Mutating a nanobody against the cold-shock protein CspA

The target is an archaeal cold-shock DNA-binding domain-containing protein, CspA.

Target sequence: MPQGTVKWFNRVKGFGFIEKEDGNDVFVHKSDVSGTIDEGDEVEYELGESPDGRACATNVSKVE

Starting nanobody sequence: QVQLVESGGGVVQPGRSLRLSCAASGFISRIIIMGWYRQAPGKQRELVASIFVPSGYTNYADSVKGRFTISRDNSKNTMYLQMNSLKPEDTAVYYCATDDYYGGKVSEYWGQGTQVTVSS

Co-folded model of the target and the binder:
């Protein structure tokens, strides 16, 4: 599974961004996260496509 | 670069309903969150409801769950807040707000607010 680093995550709004290994960002919504994540956490995830056609992260969980 | 215009506020009796509208224009293709916030006199602004635009997931404050419904008309970039069973504690200025994401930065845009007053 791809791994990345949480760039930031806003708990009130329920979304954030993961920096992928290639340096590009992919957004993540709290509904697609198992457990909790915060800025700086390493995560594994799957790339998906949201209904509006944008790339998104799914099945996100903290590594370790 | 996003303009937001709220409408639909007013004065109503407890138990009645109101529907707020928020029309978004400008560079709207980058919007990732659309939401309603409210601020009562002497209190901090609080999130009421939001939509995560890419996936359609909604989020509600506990105090409004079951009474308020947020929705969106994608074709017109208009967001609505249906407020049912209004209570005096819902009295506040309601703000439409959006977050967009571009160039590694999140930017917030806010409407001017619309007054909702619930009183006998």
């Amino acid at each position: 599974m791809p791994q990345g680093t949480v760039k930031w995550f806003n708990r009130v709004k329920g979304f954030g961004f993961i920096e992928k290994e290639d340096g590009n960002d992919v957004f993540v919504h709290k509904s697609d996260v198992s457990g909790t994540i915060d800025e700086g956490d390493e995560v594994e995830y799957e790339l998906g496509e949201s209904p509006d056609g944008r790339a998104c992260a799914t099945n996100v969980s903290k590594v370790e | 670069q996003v303009q937001l215009v709220e409408s639909g506020g007013g004065v109503v009796q407890p138990g009645r309903s109101l529907r707020l509208s928020c029309a978004a224009s400008g560079f709207i293709s980058r919007i990732i969150i659309m939401g309603w916030y409210r601020q009562a006199p002497g209190k901090q602004r609080e999130l009421v409801a939001s939509i995560f635009v890419p996936s359609g997931y909604t989020n509600y404050a506990d105090s409004v769950k079951g009474r308020f419904t947020i929705s969106r008309d994608n074709s017109k970039n208009t967001m609505y807040l249906q407020m049912n069973s209004l209570k005096p504690e819902d009295t506040a200025v309601y703000y439409c707000a959006t977050d967009d994401y571009y160039g590694g930065k999140v930017s917030e845009y806010w409407g001017q607010g619309t007054q909702v007053t619930v009183s006998s």

All structures and binding outcomes described here come from computation, not from measurement.

The first variant carries R30E in CDR1 of the binder, where R30 only grazes target R54. It probably binds about as strongly as the starting design, which remains the baseline. E30 is just as peripheral, so the opposite charges may be too loosely associated to help.

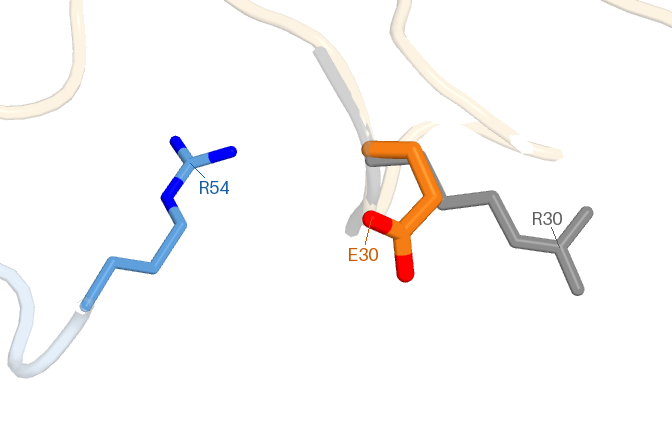
R30E beside target R54, with the old side chain in gray, the new one in orange and the target in blue. Throughout, dashed lines are the polar contacts of just the one model drawn; the discussion ignores those that don't recur across predictions.

S55N/Y57F/Y101A changes two loops. In CDR2, S55 skims target S50 and P51, and Y57 rests on target H29 and S31. In CDR3, Y101 lies against target F17 and D25, hydrogen bonding to the latter. With these mutations, predicted affinity rises, and the variant becomes the baseline. N55 hydrogen bonds to target H29 and meets P51, F57 adds target K30, and A101 keeps only target F17. Binder I32 now reaches target F27, and the binder G104 backbone hydrogen bonds to target W8. Removing the bulky Y101 may let CDR3 settle differently, but no mutation can be credited alone.

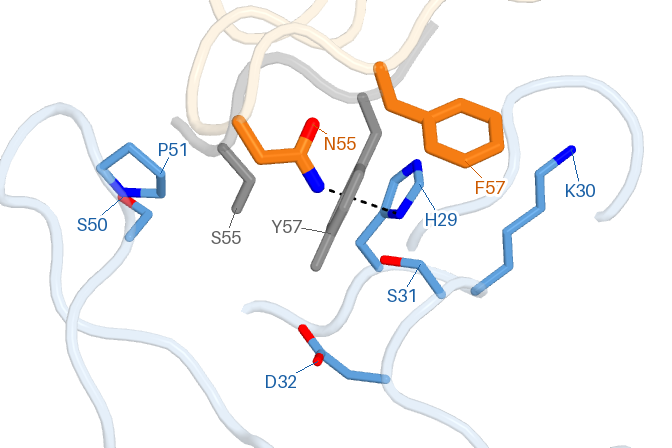
Y57F and S55N near target H29, K30, S31 and P51.

In V53K/G104E/V106L, CDR2 residue V53 starts at the fringe of target D52 and R54. In CDR3, G104 bonds to target W8, and V106 contacts target W8 and F15. Against the baseline, the variant is predicted to bind far more weakly. It yields no reliable model of the complex, so the cause is uncertain, though a glutamate at 104 could be repelled by target D25.

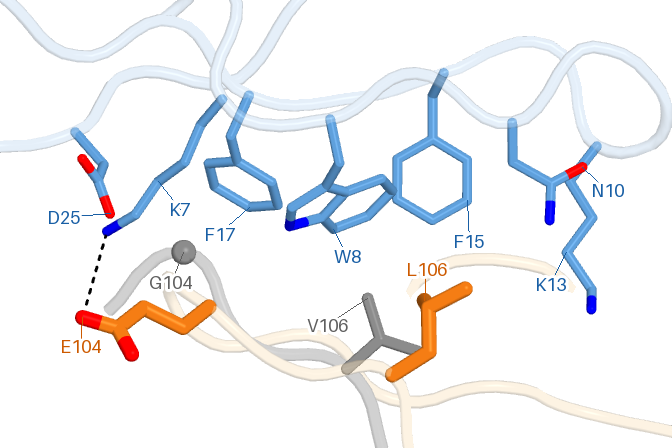
V106L and G104E near target W8, F15, F17 and D25.

F52K/F57Y/V106L alters CDR2 residue F52, which nestles among target F15, F27 and H29. It also replaces F57, against target H29, K30 and S31, and V106, against target W8 and F15. If these mutations are made, binding is likely to be much poorer. The binder cannot be placed with confidence. One plausible cause is the cost of burying a charged lysine among aromatic rings.

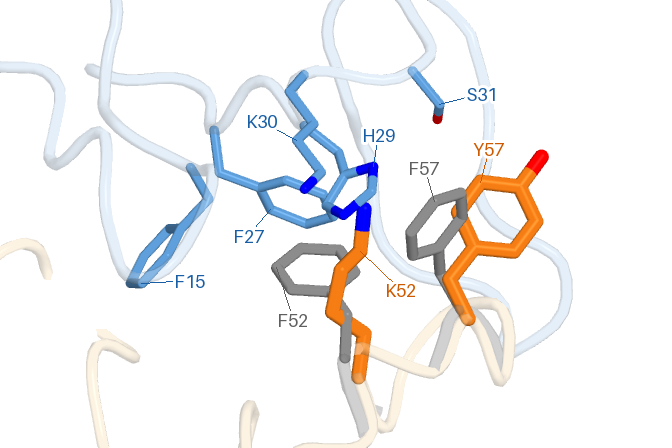
F52K and F57Y, laid onto the baseline's pose, near target F15, F27 and H29.

I32V/G104F/E108Y changes CDR1 residue I32, which touches target F15 and F27, along with G104, bonded to target W8, and CDR3 residue E108, which forms a salt bridge with target K13. If tested, it is expected to come out far behind the baseline. No dependable binding geometry emerges. A shorter side chain at 32, crowding at 104 and loss of the charge at 108 could each contribute.

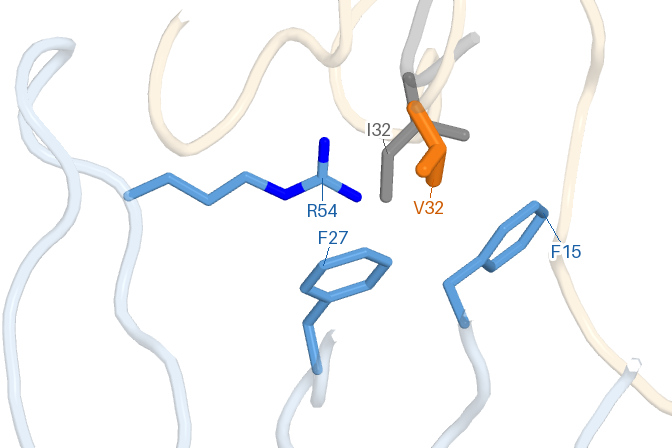
I32V near target F15, F27 and R54.

S29Y/I32D/N55D replaces S29 in CDR1, which brushes target R54, together with I32 on target F15 and F27, and N55 on target H29 and P51. Following these mutations, the target is predicted to be bound far worse than by the baseline. The new contacts cannot be read reliably, but aspartate at 32 would be a poor partner for nonpolar rings.

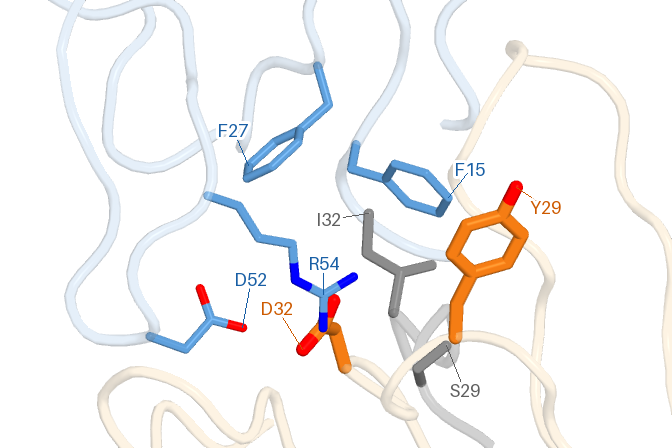
I32D and S29Y, laid onto the baseline's pose, near target F15, F27, D52 and R54.

I32W/P54L/N59Y again changes the I32 contact with target F15 and F27. In CDR2, P54 sits on target F27 and shares a backbone hydrogen bond with target D52, while N59 hardly reaches target V12 and K30. This variant probably binds much less strongly. Its placement on the target is unresolved. Tryptophan may be too large, and losing proline may loosen a loop shape that supports the backbone bond.

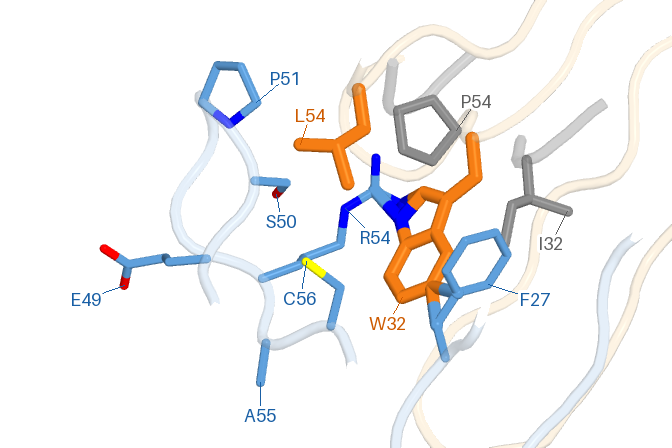
P54L and I32W near target F27, S50, P51 and R54.

F52V/P54N/F57Y lies wholly in CDR2, where F52 meets target F15, F27 and H29, P54 meets target F27 and D52, and F57 spans target H29 to S31. With these mutations, predicted affinity falls steeply. There is no trustworthy model to inspect, although replacing both F52 and P54 plausibly leaves target F27 poorly covered.

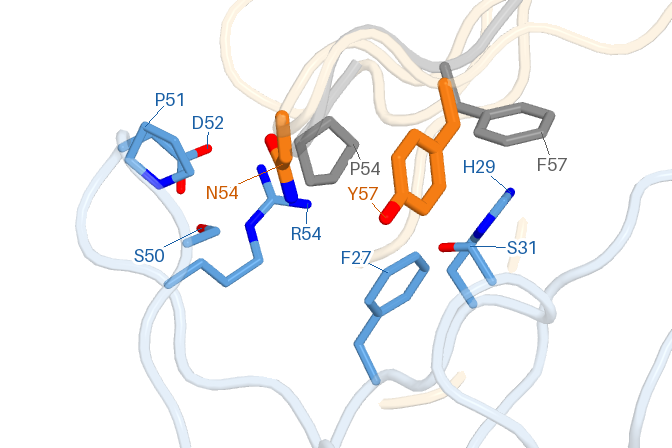
P54N and F57Y near target F27, H29, S31 and D52.

I31L/I32T/F57R involves CDR1 residue I31, whose backbone hydrogen bonds to target R54, as well as I32 on target F15 and F27, and F57 on target H29 to S31. Compared with the baseline, the variant is expected to bind more weakly. L31 keeps the backbone bond, and R57 gives up target K30 while hydrogen bonding to S31. T32 loses target F27, and this thinner nonpolar contact may outweigh the new bond.

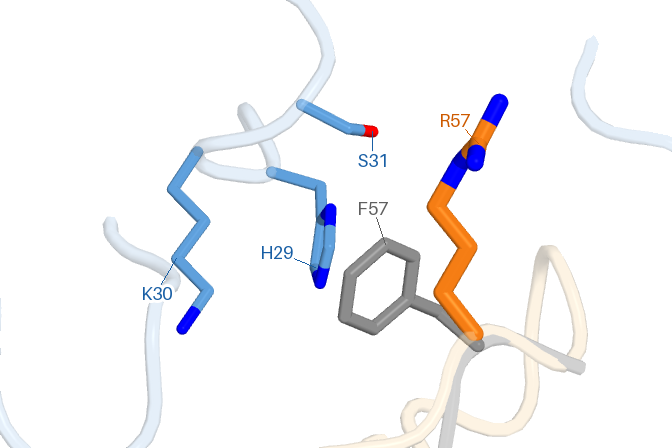
F57R near target H29, K30 and S31.

I33L changes a CDR1 residue that lies against target K13 and F15. If this mutation is made, binding is likely to be far better, and the variant becomes the baseline. L33 touches the same residues, so the contacts alone do not explain the gain. Leucine branches one carbon farther from the backbone than isoleucine, which may give a closer fit.

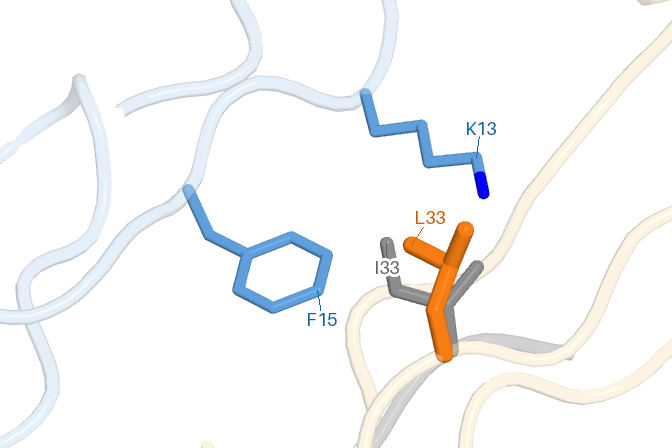
I33L beside target K13 and F15.

In I32L/F57I/G104A, I32 begins on target F15 and F27, F57 now on target H29 and K30, and G104 with its backbone bond to target W8. If tested, the variant is predicted to come out ahead, so it becomes the baseline. L32 extends to target F17, while I57 keeps only target H29. A104 retains the backbone bond and adds target F17 and D25. Elsewhere, the binder S29 backbone bonds to target R54, and binder D99 meets target F15. Fuller coverage of the aromatic surface probably helps, though the individual effects cannot be separated.

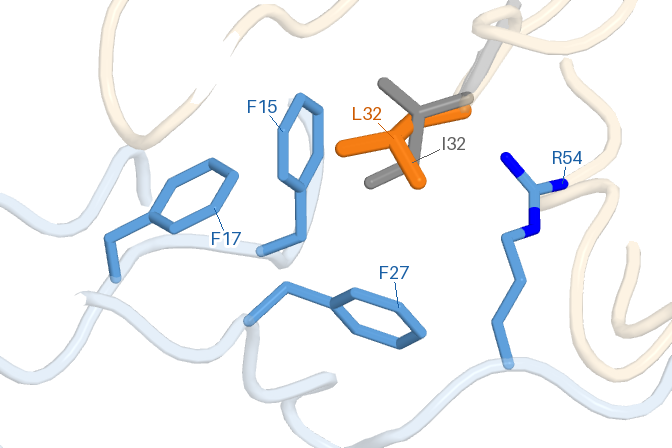
I32L near target F15, F17 and F27.

F52N/A104W/V106L replaces F52 amid target F15, F27 and H29, A104 beside target W8, F17 and D25, and V106 on target W8. Following these mutations, the target is expected to be bound much worse than by the baseline. N52 retains only target H29, and the recently gained contacts of binder S29 and D99 disappear. W104 adds packing against target K7 and W8, and L106 reaches target F15, yet these and other new contacts apparently fail to compensate.

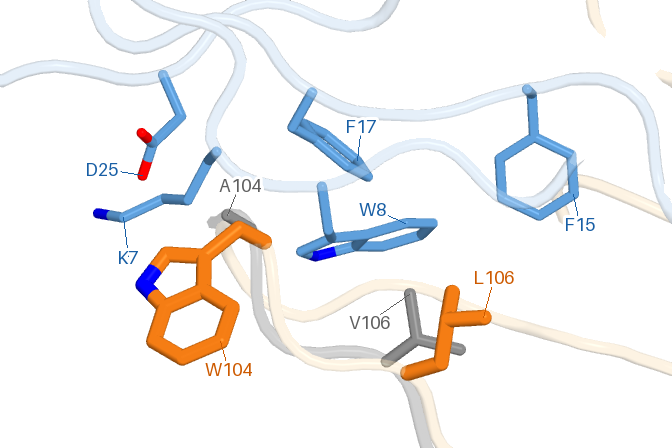
A104W and V106L near target K7, W8, F15, F17 and D25.

F52N alone tests the ring that sits among target F15, F27 and H29. This variant probably binds far less strongly than the baseline. N52 again loses both target phenylalanines, and binder S29 loses its bond to target R54. Binder R30 gains a salt bridge with target D52 but also approaches the like charge of target R54. The mutation is thus enough for a large predicted loss, most likely because a small polar amide cannot replace aromatic packing.

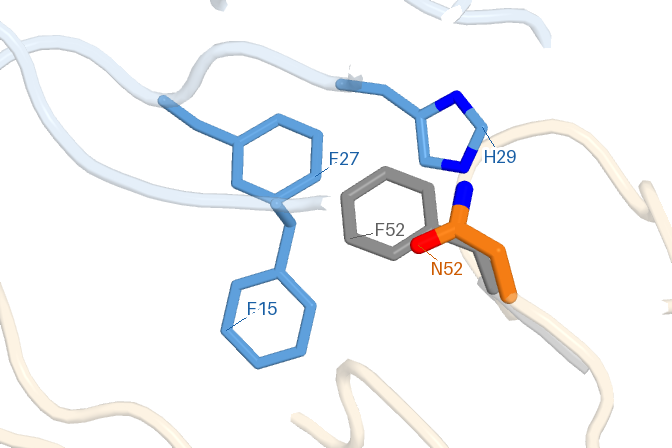
F52N near target F15, F27 and H29.

V53L/N55L/I57M changes three CDR2 residues: V53 at the edge of target D52 and R54, N55 bonded to target H29 and touching P51, and I57 against target H29. With these mutations, modelled affinity falls. L53 and M57 keep their predecessors' partners. L55 contacts target H29 and S50 without a hydrogen bond, and binder P54 loses its backbone bond to target D52. The missing polar interactions are a reasonable explanation.

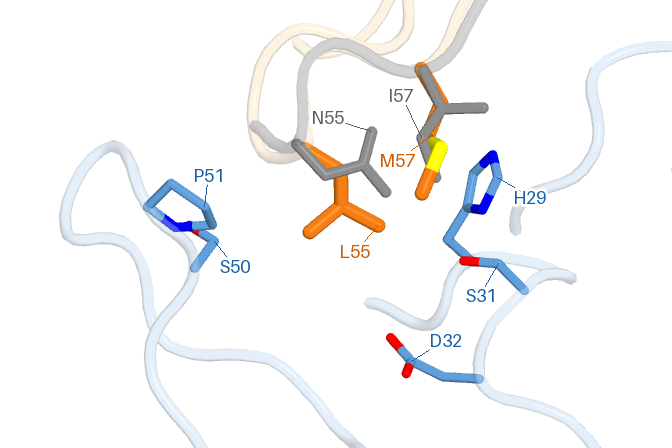
N55L and I57M near target H29, S31, S50 and P51.

I31V shortens the CDR1 residue whose backbone bonds to target R54. The variant and the baseline are predicted to bind about the same, and I31 is retained. V31 makes the same bond, consistent with an interaction that depends little on the side chain.

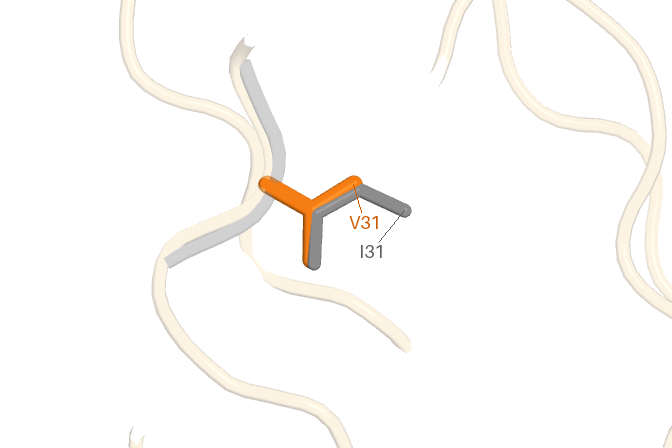
I31V, with no target residue close enough to be drawn.

F52D/I57W/G103D alters F52 among target F15, F27 and H29, I57 on target H29, and CDR3 residue G103, which lightly touches target F17 and D25. If these mutations are made, binding is likely to be far poorer. No convincing complex is obtained. Aspartate at 52 would put charge against aromatic rings, and another at 103 could be repelled by target D25.

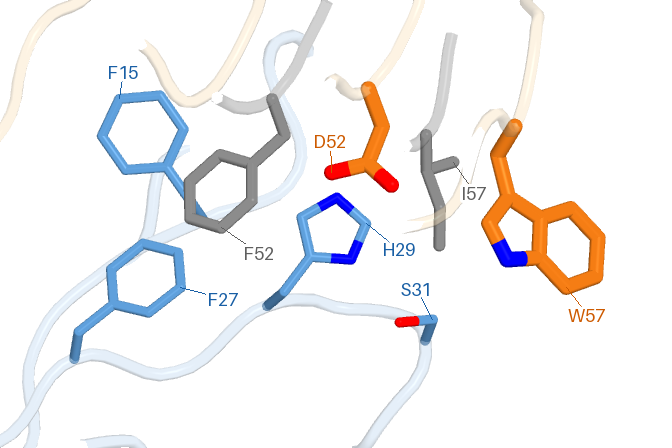
F52D and I57W near target F15, F27, H29 and S31.

L33I restores the starting residue where L33 meets target K13 and F15. If tested, it is expected to come out well behind the baseline. I33 holds target F15 but not K13, and binder D99 loses its contact with target F15. The large effect in both directions suggests that side-chain shape matters here, since the two residues match in size.

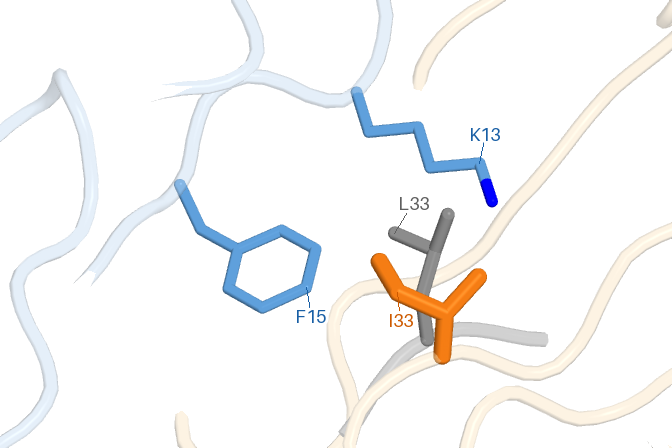
L33I beside target K13 and F15.

L33I/N55S/A104G restores three starting residues, replacing L33 on target K13 and F15, N55 on target H29 and P51, and A104 on target W8, F17 and D25. Following these mutations, the target is predicted to be bound far worse than by the baseline. I33 loses target K13, S55 loses the bond to target H29, and G104 loses the bond to target W8. Binder A101 regains target F17, while binder D99 leaves target F15. Because L33I alone causes a large predicted loss, the cost of the other two mutations is unclear.

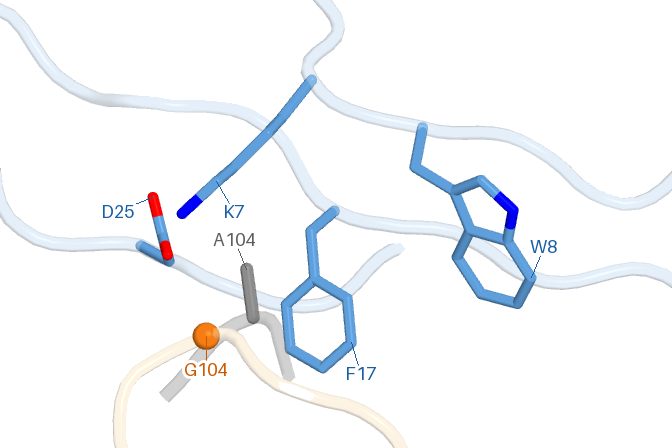
A104G near target K7, W8, F17 and D25.

The best design overall is the standing baseline, which carries I32L/I33L/S55N/Y57I/Y101A/G104A relative to the start. It is predicted to bind far better than the starting nanobody, and its interface is modelled with confidence.

Final nanobody sequence: QVQLVESGGGVVQPGRSLRLSCAASGFISRILLMGWYRQAPGKQRELVASIFVPNGITNYADSVKGRFTISRDNSKNTMYLQMNSLKPEDTAVYYCATDDAYGAKVSEYWGQGTQVTVSS

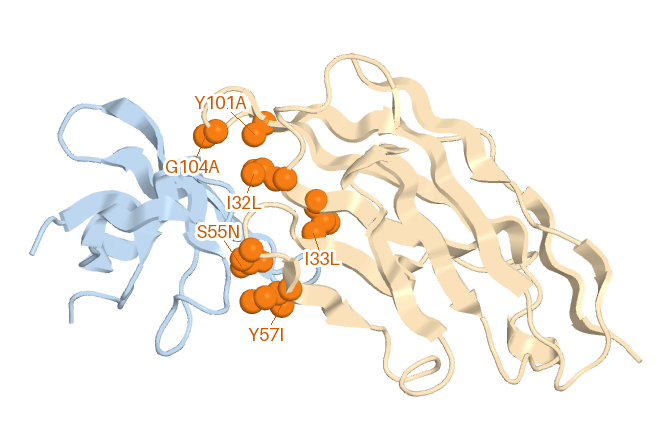
The final complex, with the target in pale blue, the binder in pale orange and the side chains that differ from the start as orange spheres.

The predictions favor a binder that covers the aromatic strand residues of the target, especially F15, F17 and F27, with well-fitted nonpolar side chains. Single mutations give the clearest evidence: phenylalanine at binder position 52 is strongly preferred to asparagine, and leucine at 33 to isoleucine. Combined mutations give more tentative support to leucine at 32, alanine at 101 and 104, and an asparagine at 55 that hydrogen bonds to target H29.

Around this center, the favored design places P54 on target F27, I57 on target H29 and V106 on target W8, while the acidic D99 and E108 pair with target K13. Backbone hydrogen bonds link binder positions 29 and 31 to target R54, position 54 to target D52, and position 104 to target W8. Binder positions 30 and 31 tolerate the single changes tried. The predictions argue against polar or charged residues at 52 and isoleucine at 33 and, less directly, against polar residues at 32, replacing P54, and large or acidic residues at 104.